Engineer: Which surface of the target does the binder cover?

Analyst: The target is an F-93 winged-helix domain-containing protein from Halobacteria. The binder, a nanobody, covers its N-terminal stretch and a helix near its C-terminus, where hydrophobic side chains lie beside acidic ones. All structures and binding outcomes here are computed estimates, and none has been measured.

Engineer: The target sequence is: MALVDERKVQVLDYIHDNEPITGYDIASDKDNDIDYTQSYIYDVLGELEDEGMIEVADREPEGRKRVHYQLTENGRLLLEALDRIDP

The starting nanobody, numbered sequentially, is: QVQLQESGGGLVQAGGSLRLSCAASGSIFSNSVFGWYRQAPGKLRELVAAITNVGVIYYADSVKGRFTISRDNAKNTVYLQMNSLKAEDTAVYYCNALRSAGGERVRYWGQGTQVTVSS

Computed backbone of the complex, before any changes:
Amino acid sequence: MALVDERKVQVLDYIHDNEPITGYDIASDKDNDIDYTQSYIYDVLGELEDEGMIEVADREPEGRKRVHYQLTENGRLLLEALDRIDP
Amino acid sequence: QVQLQESGGGLVQAGGSLRLSCAASGSIFSNSVFGWYRQAPGKLRELVAAITNVGVIYYADSVKGRFTISRDNAKNTVYLQMNSLKAEDTAVYYCNALRSAGGERVRYWGQGTQVTVSS
């Protein structure tokens, strides 16, 4: 059973508005509405990816090698079902 | 044509339990995220719980640990088991389905079922 709480919904909502985006960018944005620590954000991203709600959009082959995330169709459907986004 | 039908509401004492059911047509059921919403008098409708077709589940903080959403694919039915009921759970409960098929998204609402929790 995979559980998505309000904090995970906030991360999905932020990705929807900013995709494709790195975990670093999510964790560094002091103005986002996400209410938890930076280390927790990376754990949440891993869980959301494992749950099929987000996916890797791009990987930087060199340099920092950061991962860019986007919503999957299931992630978009969940947000729409929760009235967070319009179709 | 009845697309979603709720049942199982009623009057129950605080601390008690009820199980709500939402029966759907097969075409709606197989490709939908289901949600249970509730609306108390004078309040905005709020999402209580949701379940995707792949088993990802969401609960509002106010019901976490007390309510359980589930789906029975054989019966095309989604359930909301409500335990440890409180007076503040009194509301009309609505089943909602967001169906996604062929790139189209359609939202369906049930008619609602009343849940009344007495002290």

With that as the working design, what about proline in place of its Gly55?

Analyst: This CDR2 glycine only grazes target Ala2. The mutant is level by the score and is not kept. Proline brushes target Met1 and Ala2, and contacts elsewhere come and go, suggesting the position tolerates a rigid residue.

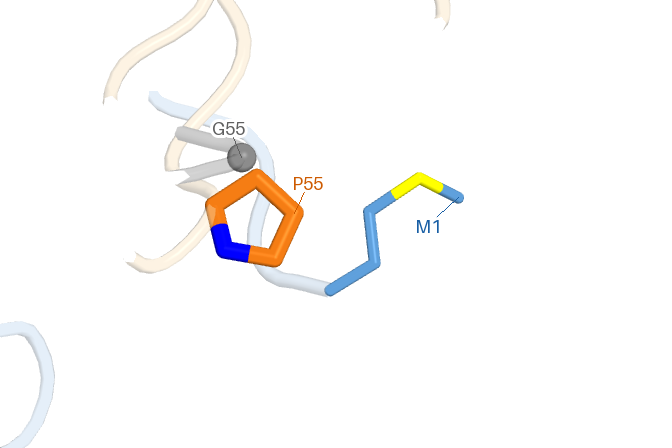
Proline in place of Gly55 near target Met1, with old side chains gray, new ones orange and target residues blue. The close-ups each come from a single predicted structure, whose polar contacts are dashed; the text follows the consensus of the predictions, so the two can differ.

Engineer: Asparagine in place of Arg105, with leucine in place of Arg107?

Analyst: Both sit in CDR3. Arg105 forms salt bridges with target Glu73 and Glu80 and rests on Leu77. Arg107 pairs with target Asp83 and hydrogen-bonds to the Glu80 backbone. The result is a large predicted loss, with no reliable pose. Removing both positive charges beside an acidic patch may cost too much.

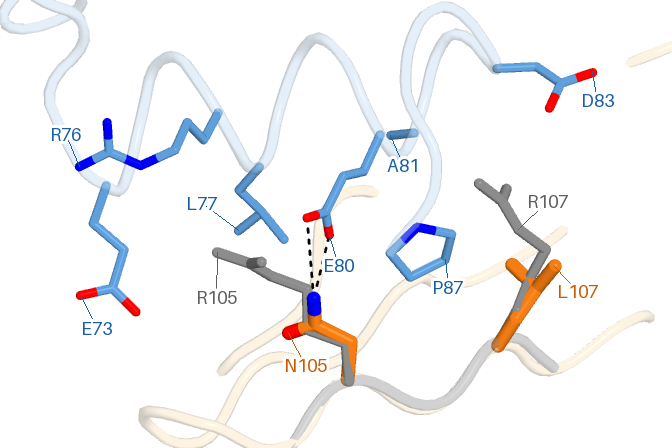
Asparagine at 105 and leucine at 107, with target Glu73, Leu77, Glu80 and Asp83.

Engineer: Serine in place of Tyr58?

Analyst: This CDR2 tyrosine lies against target Asp5, Val9 and Leu82 and hydrogen-bonds to Glu6. The mutant is inferior by the score, and its placement is uncertain. Serine probably offers too little nonpolar surface here.

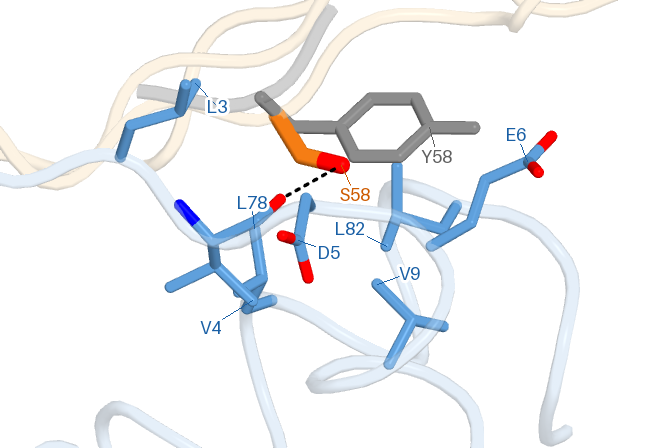
Serine in place of Tyr58, with target Asp5, Glu6, Val9 and Leu82.

Engineer: Proline in place of Val54?

Analyst: Val54, in CDR2, hardly reaches target Asn74. Predicted binding is about unchanged, so valine stays. Proline sits closer against that asparagine, but binder Val33 loses touch with target Ala81, and the small shifts may cancel.

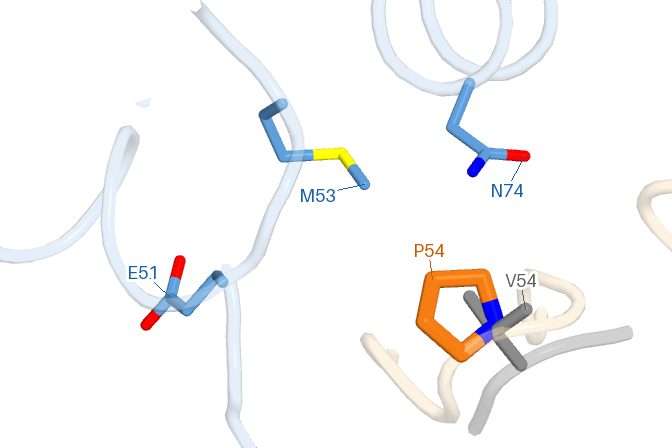
Proline in place of Val54, with target Glu51, Met53 and Asn74.

Engineer: And asparagine in place of Arg105 by itself?

Analyst: That again removes the arginine bridging target Glu73 and Glu80 and resting on Leu77. It brings a predicted gain and becomes the working design. Asparagine keeps the Leu77 contact and hydrogen-bonds to Glu80. Exposed salt bridges often contribute little, and a shorter side chain may be easier to hold still. This also points to the Arg107 edit as the likely problem in the earlier pair.

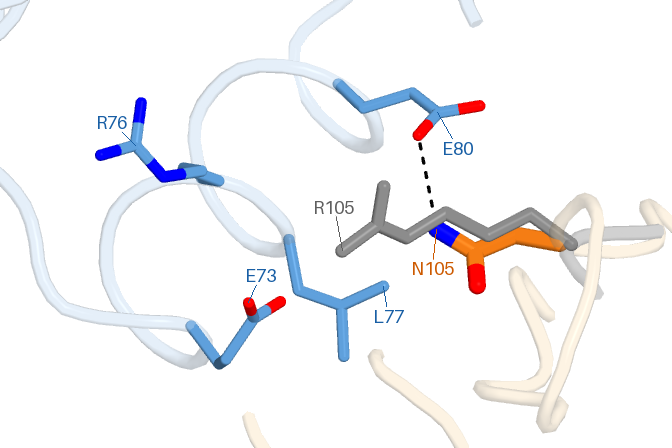
Asparagine in place of Arg105, with target Glu73, Leu77 and Glu80.

Engineer: Histidine in place of Asn53, arginine in place of Leu98 and asparagine in place of Ser100?

Analyst: Asn53 in CDR2 skims target Asn74. In CDR3, Leu98 covers target Leu77, Glu80 and Ala81, while Ser100 touches Leu77. By the score this mutant is far inferior, and no dependable pose emerges. A charge on the hydrophobic helix face could be responsible, but the edits cannot be separated.

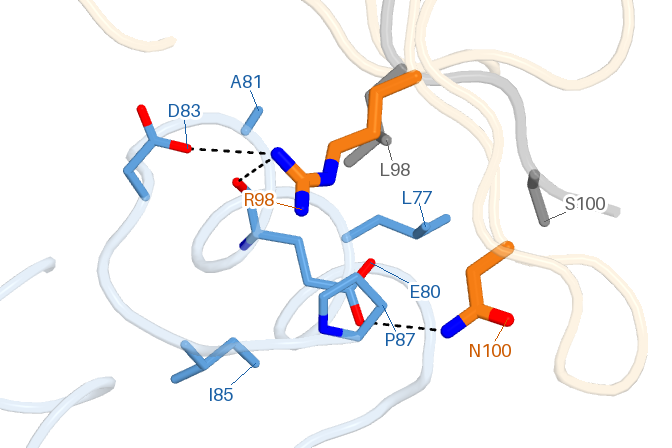
Arginine at 98 and asparagine at 100, with target Leu77, Glu80 and Ala81.

Engineer: Lysine in place of Val56, histidine in place of Tyr58 and tryptophan in place of Arg107?

Analyst: Val56 in CDR2 touches target Val4, and Tyr58 meets target Glu6, Val9 and Leu82. Arg107 holds target Asp83 and the backbone of Glu80 and Ala81. A large predicted loss follows, without a trustworthy pose. Both ends of the interface change at once, perhaps sacrificing packing and charge pairing together.

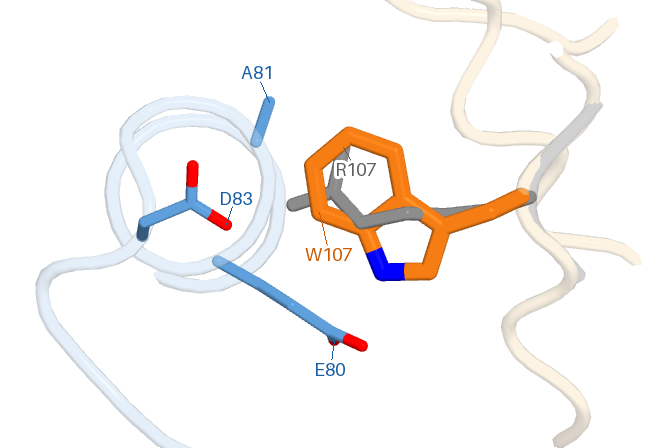
Tryptophan in place of Arg107, laid onto the earlier design's pose beside target Glu80, Ala81 and Asp83.

Engineer: Serine in place of Asn53?

Analyst: The asparagine has only a glancing contact with target Asn74. This is a predicted loss, even though serine hydrogen-bonds to that residue. Elsewhere, binder Tyr37 loses its bond to target Asp83, and binder Ser100 trades target Leu77 for Glu73. The contacts do not clearly explain the outcome.

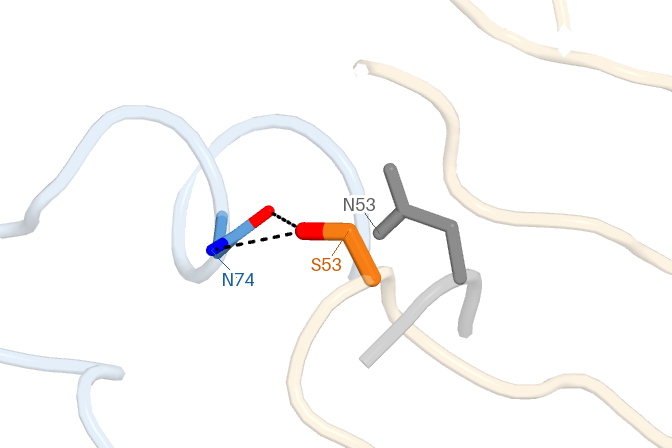
Serine in place of Asn53, with target Asn74.

Engineer: Threonine in place of Leu98?

Analyst: Leucine spans target Leu77, Glu80 and Ala81. The mutant comes out inferior by the score. Threonine still reaches Glu80 and Ala81, but both it and binder Ser100 lose target Leu77. It is probably too short to cover that hydrophobic side chain.

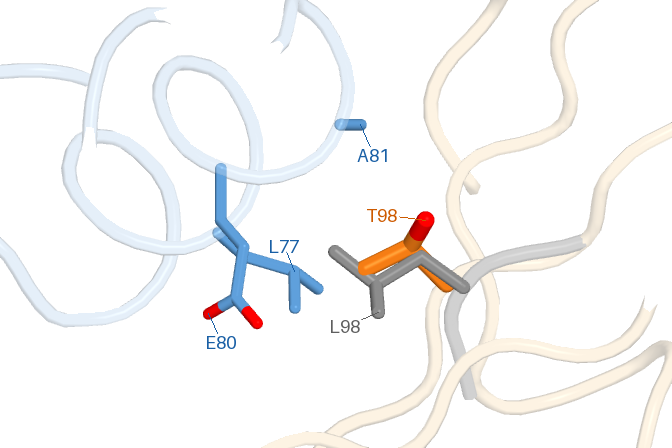
Threonine in place of Leu98, with target Leu77, Glu80 and Ala81.

Engineer: Aspartate in place of Ala50, histidine in place of Gly55 and leucine in place of Tyr58?

Analyst: In CDR2, Ala50 just reaches target Leu82, and Gly55 brushes target Met1 and Ala2. Tyr58 contacts target Glu6, Val9 and Leu82. The predicted loss is large, and the pose is unresolved. Burying a carboxylate beside a leucine would be costly, though the other edits may contribute.

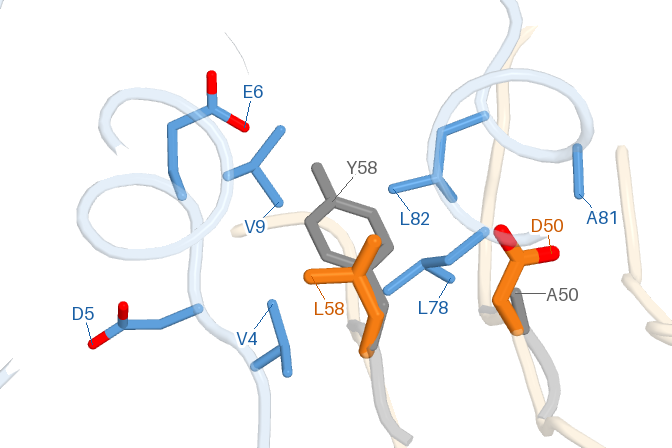
Leucine at 58 and aspartate at 50, laid onto the earlier design's pose near target Glu6, Val9 and Leu82.

Engineer: Methionine in place of Val56, lysine in place of Leu98 and methionine in place of Arg107?

Analyst: The originals contact, respectively, target Val4, the Leu77 to Ala81 helix face, and Asp83 with the nearby backbone. This combination is far inferior by the score and has no credible pose. A charge at 98 and a missing arginine at 107 are both plausible causes.

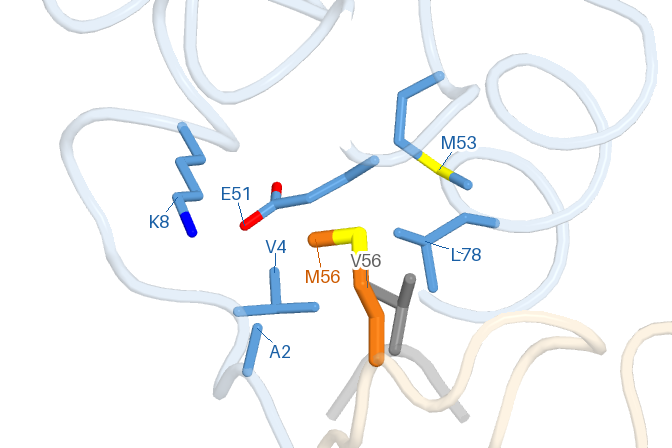
Methionine in place of Val56, with target Ala2, Val4, Glu51 and Met53.

Engineer: Leucine in place of Val54, valine in place of Ile57 and serine in place of Asn105?

Analyst: Val54 grazes target Asn74. Ile57 in CDR2 lies against target Met1 and Leu3 and makes backbone-to-backbone hydrogen bonds with Ala2 and Val4. Asn105 touches target Leu77 and bonds to Glu80. The mutant is superior by the score, so all three edits enter the working design.

Valine preserves the isoleucine's contacts, serine keeps only the Glu80 bond, and leucine skims target Glu51, Gly52 and Asn74. Binder Thr52 and Asn53 now engage target Asn74, while a few contacts elsewhere lapse. CDR2 may be better seated, but no single edit can take the credit.

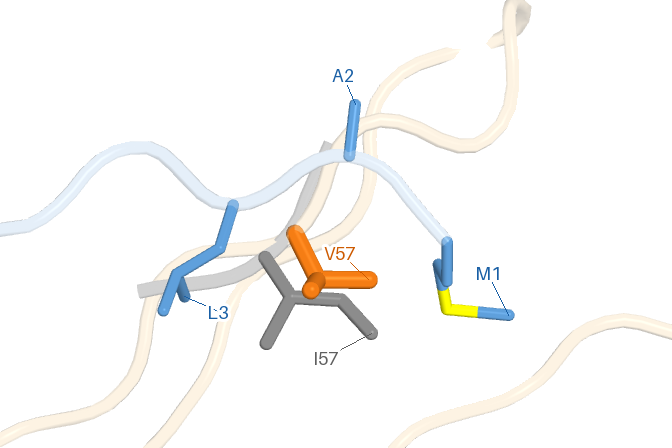
Valine in place of Ile57, with target Met1, Ala2 and Leu3.

Engineer: Serine in place of Asn53, with threonine in place of Tyr58?

Analyst: Asn53 now hydrogen-bonds to target Asn74, and Tyr58 rests on target Val9 and Leu82. There is no clear predicted change, and neither edit is kept. Serine retains the bond, while threonine touches target Val4 and bonds to its backbone. That may compensate for the ring, so tyrosine seems replaceable in this setting.

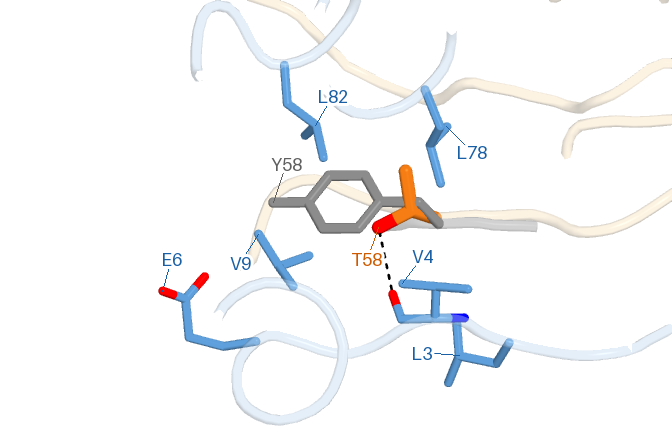
Threonine in place of Tyr58, with target Val4, Val9 and Leu82.

Engineer: Alanine in place of Gly55, with methionine in place of Ser100?

Analyst: Gly55 lightly meets target Met1 and Ala2, and Ser100 now touches and hydrogen-bonds to target Glu73. Together the edits give a predicted gain and join the working design. Alanine's contacts remain faint, while methionine lies across target Glu73 and Leu77. The extra hydrophobic cover is a plausible reason, though neither edit appears alone.

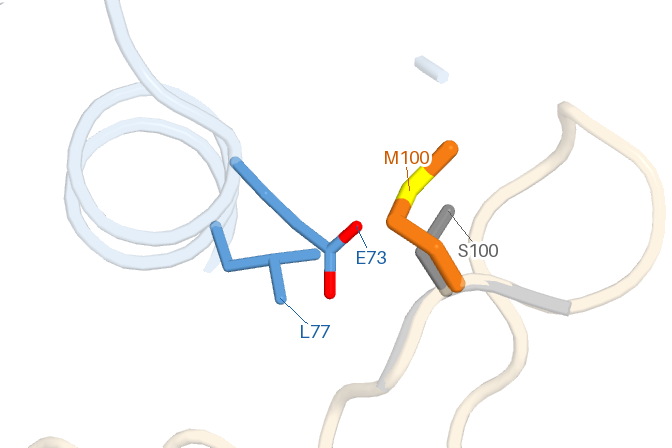
Methionine in place of Ser100, with target Glu73 and Leu77.

Engineer: Leucine in place of Val33?

Analyst: This CDR1 valine sits against target Leu77. The score shows a near tie, so valine remains. Leucine also reaches target Leu78, as does binder Tyr58, suggesting room for a larger side chain but little need for one.

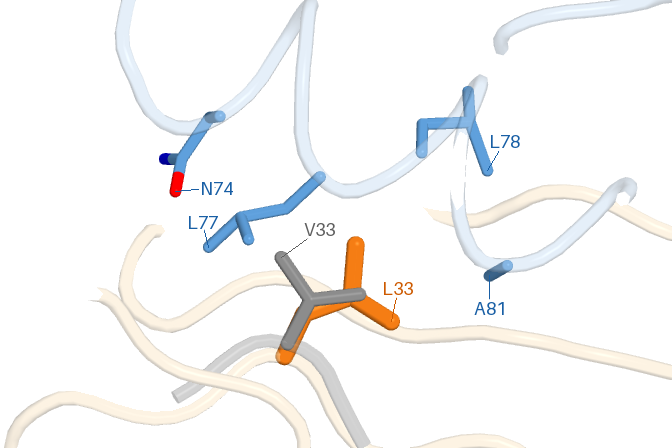
Leucine in place of Val33, with target Leu77 and Leu78.

Engineer: Lysine in place of Arg99?

Analyst: Arg99 in CDR3 scarcely contacts target Leu77. The prediction holds about steady, and arginine stays. Lysine keeps the same charge and marginal contact, so the interface probably changes little.

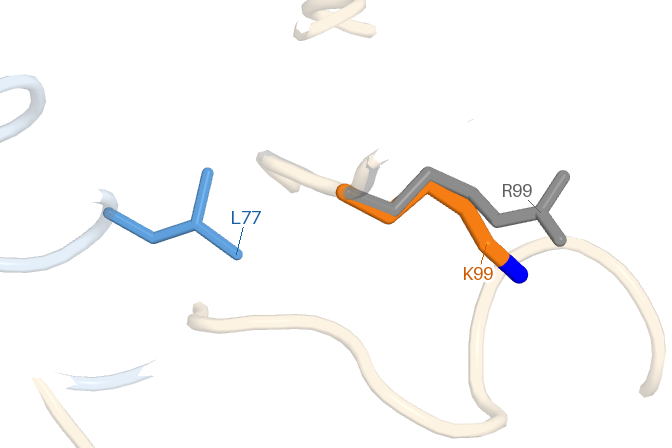
Lysine in place of Arg99, with target Leu77.

Engineer: Tyrosine in place of Leu98?

Analyst: Leu98 still covers target Leu77, Glu80 and Ala81. The edit produces a predicted loss. Tyrosine touches the same residues, but binder Arg107 loses its salt bridge to target Asp83 and its bond to the Glu80 backbone. The ring may crowd the arginine out.

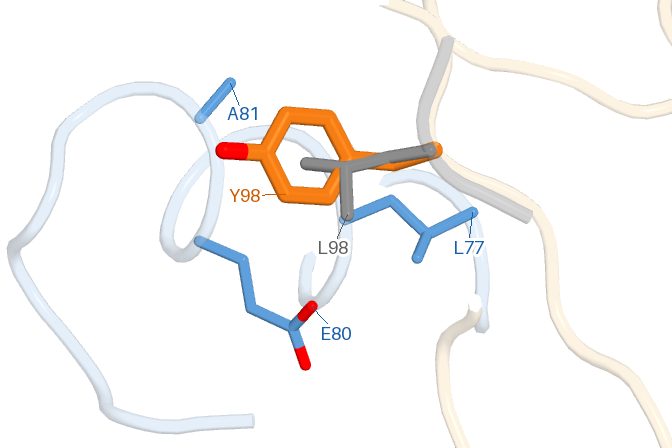
Tyrosine in place of Leu98, with target Leu77, Glu80 and Ala81.

Engineer: Which design is best overall?

Analyst: The working design carrying Leu54, Ala55, Val57, Met100 and Ser105. It is far superior to the start by the score, and its interface is confidently predicted.

Its sequence is: QVQLQESGGGLVQAGGSLRLSCAASGSIFSNSVFGWYRQAPGKLRELVAAITNLAVVYYADSVKGRFTISRDNAKNTVYLQMNSLKAEDTAVYYCNALRMAGGESVRYWGQGTQVTVSS

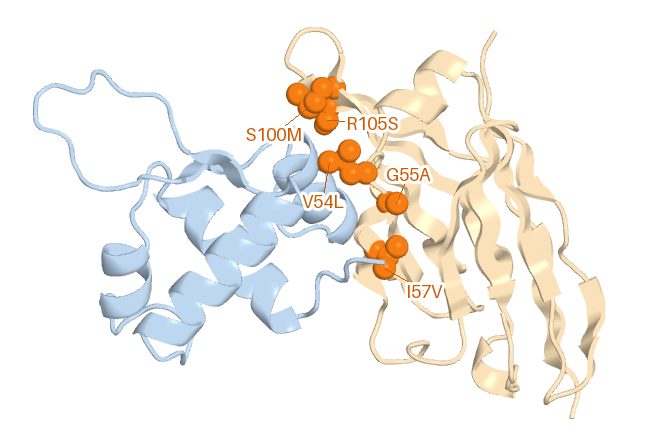
The final complex, with the target pale blue, the binder pale orange and side chains that differ from the start as orange spheres.

Engineer: What does this target want from a binder?

Analyst: The predictions favor nonpolar cover over target Leu77, Ala81 and Leu82, supplied by binder Val33, Leu47, Leu98 and Met100. Position 98 suits leucine better than a shorter polar residue or a bulky ring.

At the target's N-terminus, the favored designs pair their backbone with it through a branched hydrophobic residue at 57, flanked by the packing of Val56, Tyr58 and Tyr59. Position 58 appears to need either the ring or compensating contacts like threonine's.

Around the edge, the predictions favor binder Asn53 bonding to target Asn74, Tyr37 to the Ala81 backbone, a small polar residue at 105 to Glu80, and Arg107 pairing with Asp83. They argue against serine at 58 and against crowding Arg107. Removing that arginine or adding charge at 50 or 98 also looks unfavorable, though that evidence comes only from combined edits.